Antibody Fv variants against a Protocadherin Fat 4 cadherin domain

The target is a cadherin domain of human Protocadherin Fat 4: AEPRQVFQVLEEQPPGTLVGTIQTRPGFTYRLSESHALFAINSSTGALYTTSTIDRESLPSDVINLVVLSSAPTYPTEVRVLVRDLNDNAPVF

The starting Fv, numbered sequentially along each chain: VH: QVQLQQWGAGLLKPSETLSLTCAVYGGSLSGHGWSWIRQPPGKGLEWIGEIFTFGVAHYNPSLKSRVTMSVDTSKNQFSLKVSSVTAADTAVYFCARGAYGGRSMDVWGKGTTVTVSS VL: QSVLTQPPSASGTPGQRVSISCSGSSSFRYLLSVWWYQQLPGTAPKLLIFRNNRRPSGVPDRFSGSKSGTSASLAISGLRSEDEADYYCAAREYYSAVLVFGTGTKVTVL

Nothing here is measured in a lab; every structure and every outcome is a computed prediction.

The first candidate combines light L32->I and light R51->L. Light L32 rests against target L38 and S58, while light R51 forms a salt bridge with target E12 and a hydrogen bond to T53. The predicted effect on affinity is detrimental, and the starting design stays. The candidate cannot be placed reliably on the target. Leucine cannot replace arginine's polar interactions, and isoleucine branches closer to the backbone than leucine, so either substitution could be responsible.

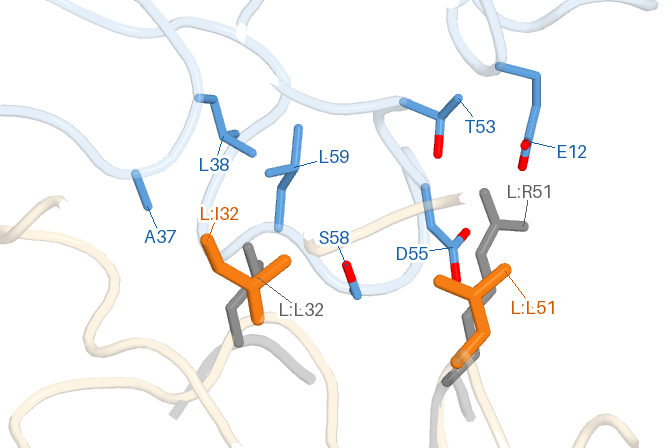
Light L32->I and light R51->L near target E12, L38, T53 and S58, with old side chains gray, new ones orange and target residues blue. Dashes in these pictures mark polar contacts in a single prediction; the text goes by what most predictions agree on, which may be fewer bonds.

The next candidate carries heavy Y100->K and light S33->Y. Heavy Y100 only grazes target S52 and T53, and light S33 has no lasting contact. The predicted affinity exceeds that of the starting design, and both substitutions are carried forward. Heavy K100 lies against target P15, and its backbone hydrogen-bonds to target S52 and T53. Light Y33 reaches target S58 with a hydrogen bond, and light Y94 adds packing against target L59. Heavy R103 gives up its packing on target S52, and light R51 its bond to target T53. Lysine may let the heavy loop settle closer while tyrosine spans a gap that serine cannot, but their contributions cannot be separated.

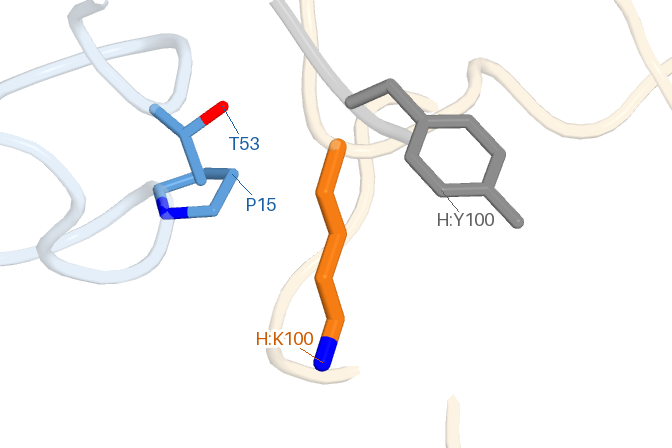
Heavy Y100->K with target P15 and T53.

Heavy K100->Q comes with heavy G101->Q. The lysine contacts target P15, S52 and T53, and the glycine now only brushes the latter two. With these substitutions, the binder is expected to bind more strongly, and it becomes the best design so far. Heavy Q100 keeps the packing on target P15 and the backbone bonding to T53, while heavy Q101 sits loosely near target E12, S52 and T53. Light S96 gains a backbone bond with target A37. The local contacts do not explain the gain, and neither glutamine can take the credit alone.

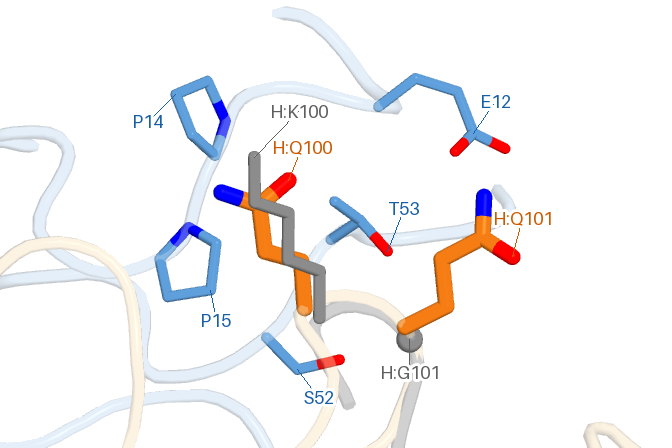
Heavy K100->Q and heavy G101->Q with target E12, P15, S52 and T53.

Heavy F54->L replaces a ring that lies against target G16 and Y49, at a position whose backbone bonds to target N42. The computed binding call is greatly weakened relative to the best design so far, which stays. No dependable bound structure emerges. Leucine is also hydrophobic, so the site probably needs the breadth of a flat ring, which can cover a glycine backbone and meet a tyrosine.

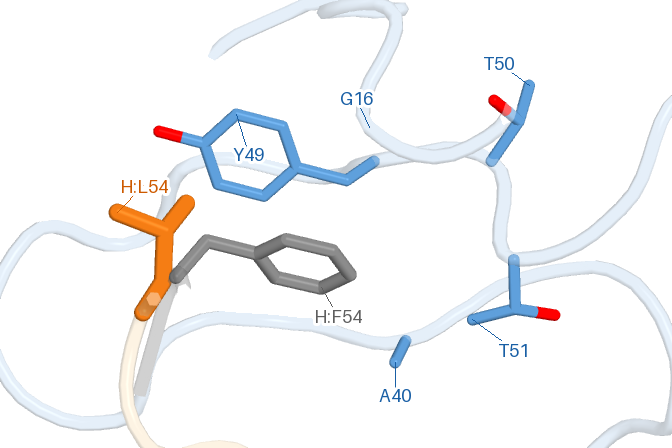
Heavy F54->L laid onto the earlier design's pose, with target G16, A40 and Y49.

Heavy F54->M is paired with light L32->V. The phenylalanine covers target G16 and Y49, and the leucine touches target L38 and S58. The predicted effect on affinity is strongly detrimental, and neither is kept. The binding geometry is uncertain. Flexible methionine may be a poor stand-in for a rigid ring, and valine may be too short to reach its neighbors.

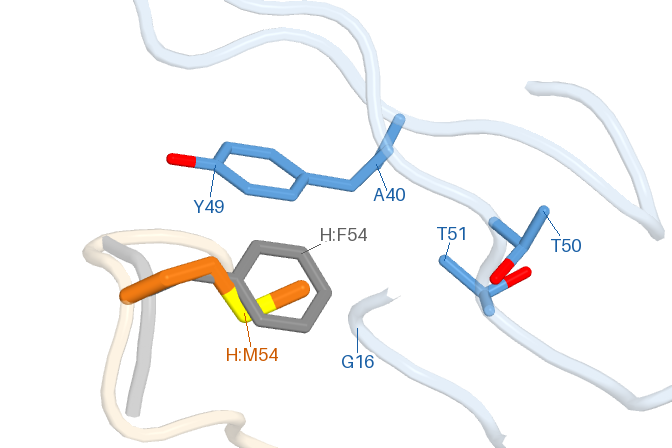
Heavy F54->M with target G16, Y49 and T51.

Light S96->H alters a residue whose backbone pairs with the backbone of target S35 and A37. The modelled affinity trails that of the best design so far, so serine stays. Histidine only skims target E34 through A37, without those bonds. Light L32 also loses target S58, and light Y94 loses target H36 and L38. The larger side chain likely disturbs the close approach that backbone pairing needs.

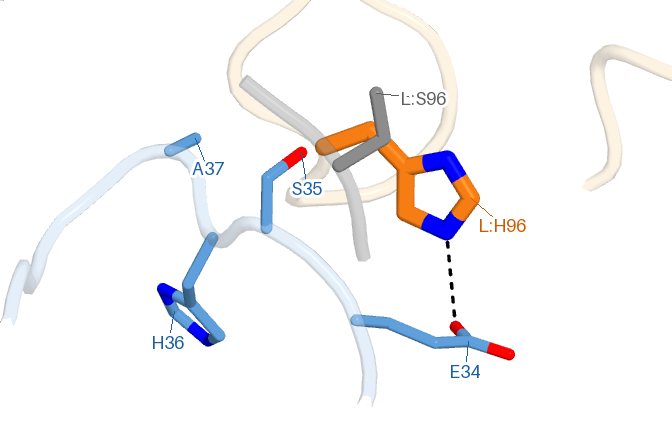
Light S96->H with target E34, S35, H36 and A37.

Light Y95->F removes the hydroxyl from a residue in marginal contact with target E34, S35 and P60. This candidate is predicted to bind about as strongly as the best design so far, which is retained. Phenylalanine just brushes target S35. The hydroxyl appears to contribute little here.

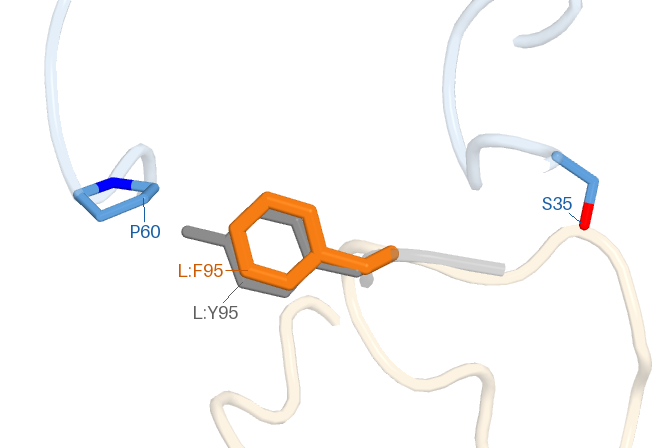
Light Y95->F with target S35 and P60.

Heavy Q100->L is combined with light Y30->F. The glutamine meets target P15 and bonds through its backbone to target T53; the tyrosine hydrogen-bonds to the backbone of target S58 and rests on P60. Predicted binding is much weaker, and both are dropped. There is no trustworthy pose to inspect. Phenylalanine lacks the hydroxyl that likely makes the bond to target S58, and leucine may suit the partly polar surroundings of heavy 100 poorly.

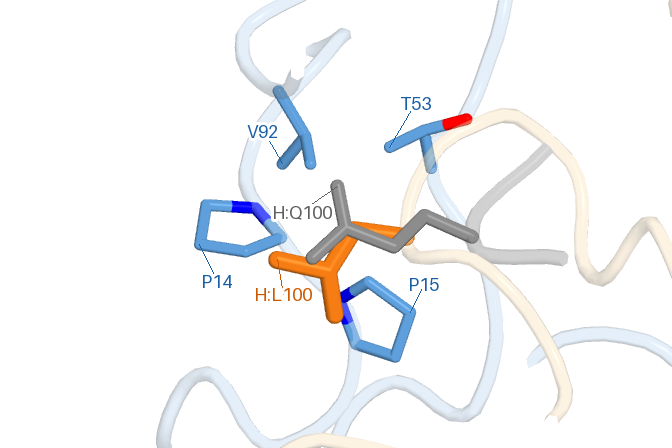
Heavy Q100->L with target P14, P15 and T53.

Heavy F54->L now appears with heavy G55->R. Heavy F54 contacts target G16, Y49 and N42, and heavy G55 lies at the edge of target N42. The expected effect on affinity is severely detrimental, and the pair is set aside. The complex is not predicted with confidence. Heavy F54->L already causes a large loss alone, so this shows only that the arginine does not rescue it.

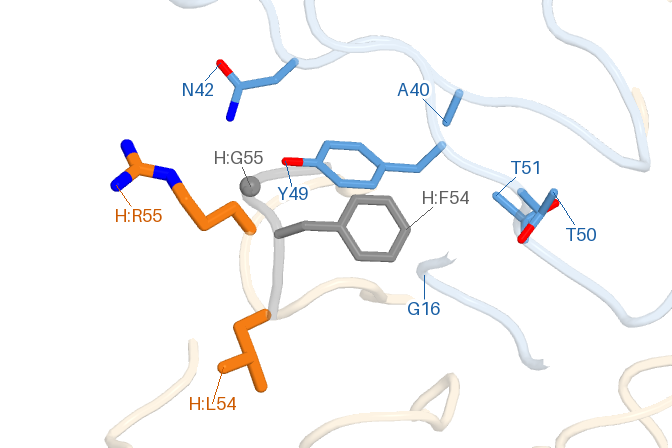
Heavy F54->L and heavy G55->R laid onto the earlier design's pose, with target G16, N42 and Y49.

Another candidate has heavy V56->L and heavy Q100->T. The valine sits against target A40, and the glutamine engages target P15 and T53. The computed affinity falls far below that of the best design so far, and neither is adopted. Both new residues keep the old contacts, and light Y33 gains contacts with target T53, D55 and S58. However, heavy F54 loses its bond to target N42, and light Y94 leaves target L38 and L59. Extra bulk at heavy 56 or branching at heavy 100 may tilt the Fv away from more valuable interactions.

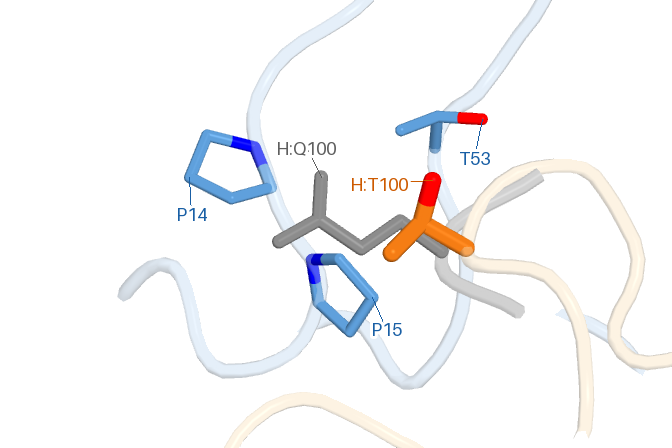
Heavy Q100->T with target P14, P15 and T53.

Heavy F54->L is next joined by light Y94->L. Heavy F54 lies on target G16 and Y49; light Y94 nestles among target H36, L38, L59 and P60 and pairs its backbone with that of A37. So edited, the binder is expected to bind far less strongly, and both rings stay. No reliable placement is found. Leucine probably cannot fill the tyrosine's broad site, but the heavy substitution suffices to explain the loss.

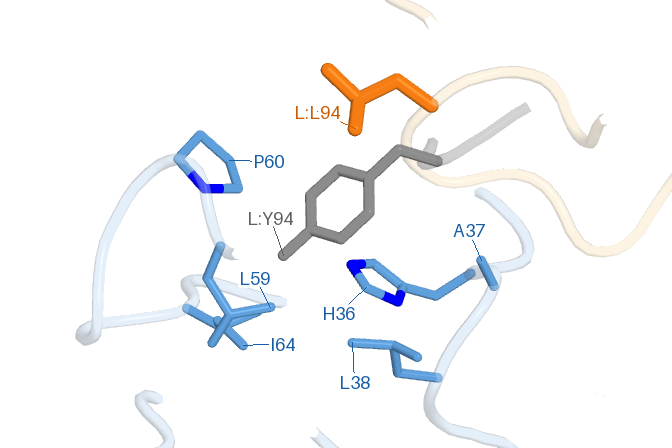
Light Y94->L laid onto the earlier design's pose, with target H36, L38, L59 and P60.

Light Y30->I replaces the tyrosine that bonds to the backbone of target S58 and leans on P60. The computed binding call is weakened, and tyrosine is retained. Isoleucine holds no consistent contact. Light L32 loses target S58, and light Y94 loses target H36 and its bond with A37. The tyrosine's reach and hydroxyl likely help seat the neighboring light residues as well.

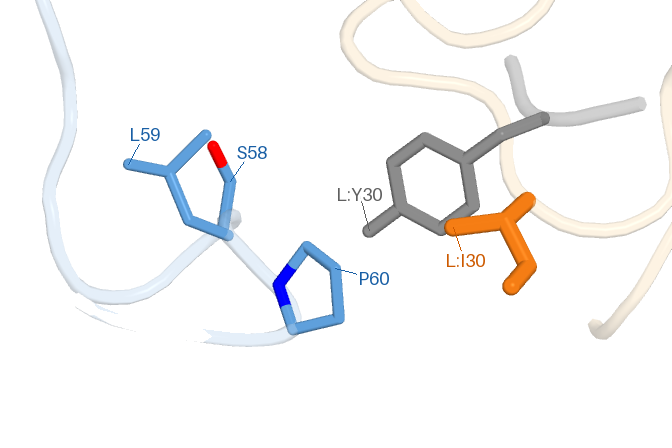
Light Y30->I with target S58, L59 and P60.

Heavy H58->N comes with light S96->I. The histidine lightly touches target S35 and A40, and the serine shares backbone bonds with target S35 and A37. The modelled effect on affinity is strongly detrimental, and neither is kept. Heavy N58 grazes target S35, and light I96 stays near target S35 through A37 without the bonds. Light A97 gains packing on target S35 and H36, but light Y30 loses target S58 and P60, and light L32 loses target S58. As with histidine, bulk at light 96 is a plausible cause, though the heavy substitution may contribute.

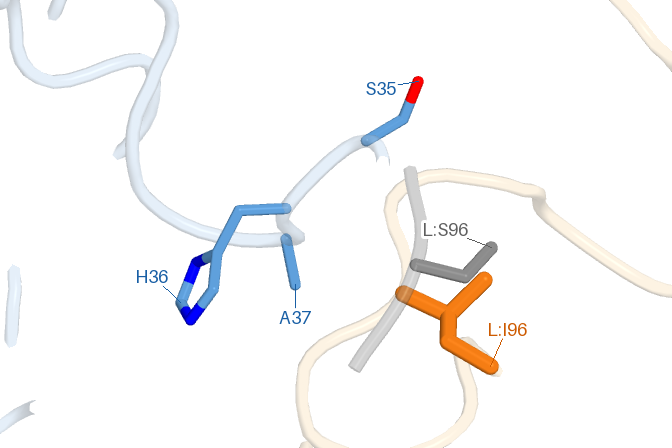
Light S96->I with target S35, H36 and A37.

Light S96->T and light A97->Y change adjacent residues. The serine pairs with the backbone of target S35 and A37, and the alanine sits loosely along the same stretch. The predicted affinity trails that of the best design so far by a wide margin, and both are discarded. The new contacts cannot be assigned reliably. Enlarging these residues may crowd a loop that runs close to the target.

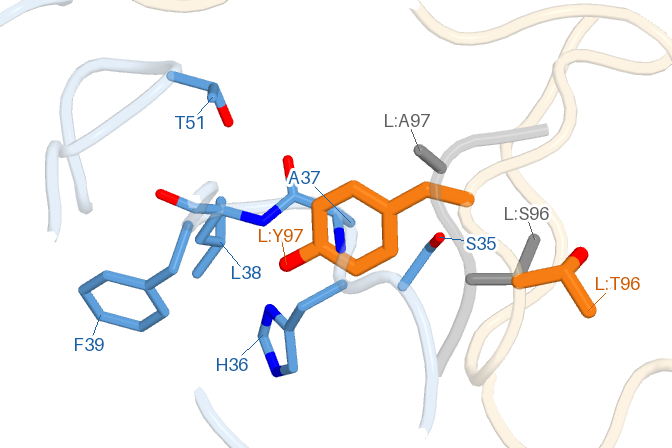
Light A97->Y and light S96->T laid onto the earlier design's pose, with target S35, H36 and A37.

Heavy R103->T accompanies light S96->T. The arginine hydrogen-bonds to the backbone of target A37 and T51, and also bonds to and lies against the T51 side chain; the serine pairs with target S35 and A37. This binder is predicted to bind much less strongly and is not carried forward. Its pose is unresolved. Threonine is likely too short to bridge target A37 and T51, but the light substitution prevents a clean attribution.

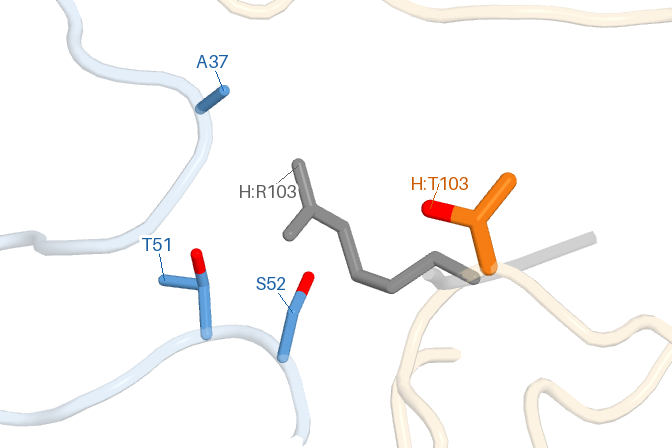
Heavy R103->T with target A37, T51 and S52.

Heavy G31->V is also tried with light S96->T. The glycine just reaches target P15, and the serine bonds to the backbone of target S35 and A37. Computed binding is sharply weakened, and the best design so far stands. No confident arrangement results. Every candidate containing light T96 fares badly, which casts suspicion on it, but it is never tested alone, and valine could crowd the heavy loop.

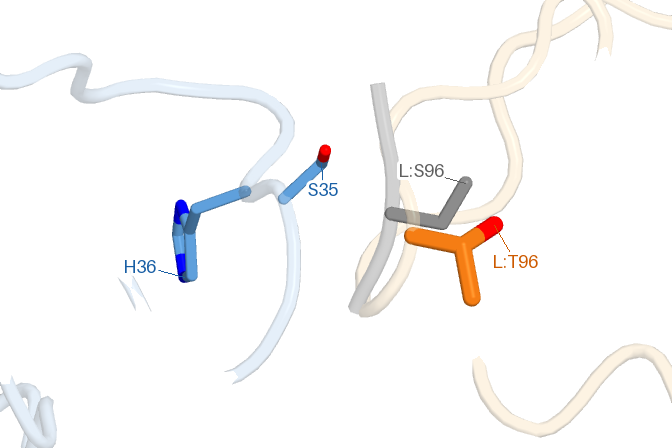
Light S96->T with target S35 and H36.

Light L32->V, on its own, shortens the side chain that meets target L38 and S58. The predicted effect on affinity is detrimental, and leucine stays. Valine makes no stable contact. Light Y30 loses target P60, and light Y94 loses target H36 and A37; instead, light Y95 takes up target A37 and P60, and light A97 meets target S35. Leucine's reach seems to help hold the light loops in register.

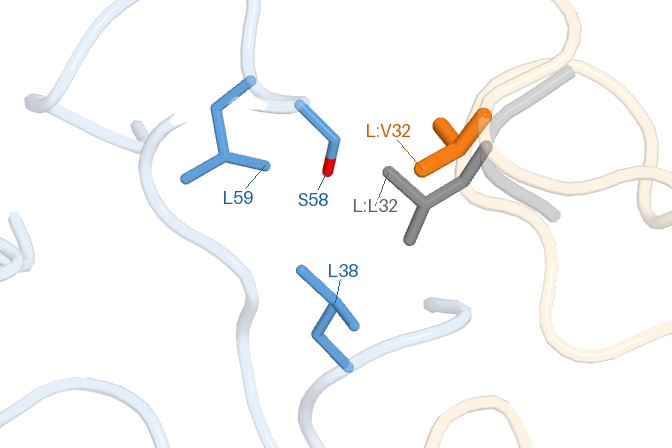
Light L32->V with target L38, S58 and L59.

Light E93->D shortens an acidic residue that only grazes target A37. The predicted affinity exceeds that of the best design so far, and the substitution is kept. Aspartate has the same faint contact, so direct interactions do not explain the gain. It may favor a loop shape that presents light Y94 and S96 well.

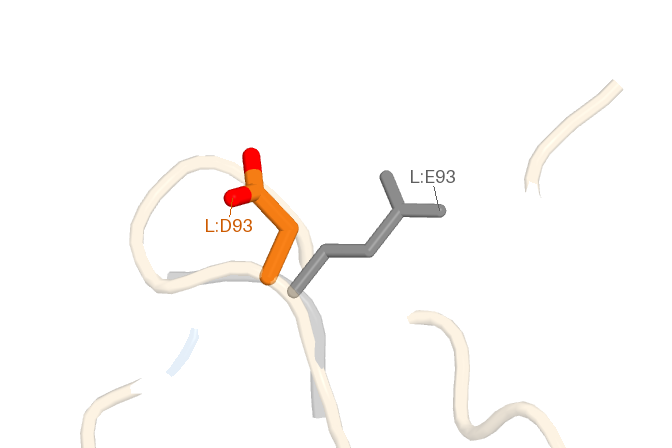
Light E93->D, with no target residue close enough to be drawn.

The best design overall carries heavy Y100->Q, heavy G101->Q, light S33->Y and light E93->D, and is predicted to bind far better than the start: VH: QVQLQQWGAGLLKPSETLSLTCAVYGGSLSGHGWSWIRQPPGKGLEWIGEIFTFGVAHYNPSLKSRVTMSVDTSKNQFSLKVSSVTAADTAVYFCARGAQQGRSMDVWGKGTTVTVSS VL: QSVLTQPPSASGTPGQRVSISCSGSSSFRYLLYVWWYQQLPGTAPKLLIFRNNRRPSGVPDRFSGSKSGTSASLAISGLRSEDEADYYCAARDYYSAVLVFGTGTKVTVL

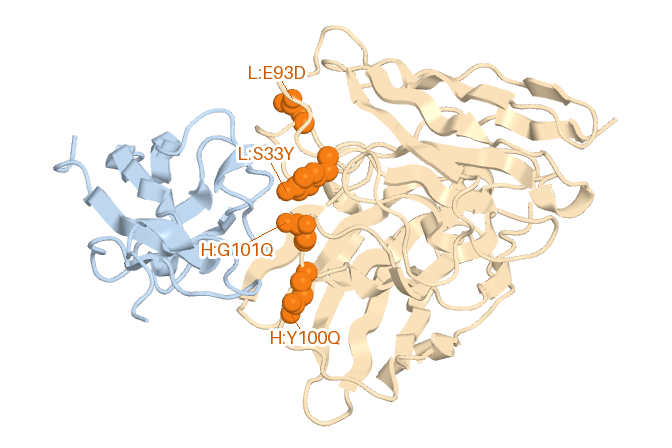
The whole final complex, with the target pale blue, the binder pale orange and side chains that differ from the start as orange spheres.

On the heavy chain, the predictions favor an aromatic ring at 54 against target G16 and Y49, the clearest single requirement. Beside it, heavy F52 and V56 cover target T51 and A40. Glutamines at heavy 100 and 101 are the best pair tried, in a loop that meets target P15 and offers its backbone to target S52 and T53. The long, polar heavy R103 bridges target A37 and T51, though its value is not isolated.

On the light chain, the predictions favor tyrosine at 30 and leucine at 32, which join light Y94 around the hydrophobic patch of target L38, L59 and P60. Light Y33 bonds to target S58, aspartate is preferred to glutamate at light 93, and the small light S96 and A97 bring their backbones to target A37 and S35. In the confidently predicted final interface, light R29 and R51 add salt bridges to target E34 and D55.

The predictions argue against aliphatic replacements for the rings at heavy 54 and light 30, residues that branch near the backbone at light 32, and added bulk at light 96. Removing the interface arginines or placing leucine or threonine at heavy 100 also looks unfavorable, although that evidence comes only from paired substitutions.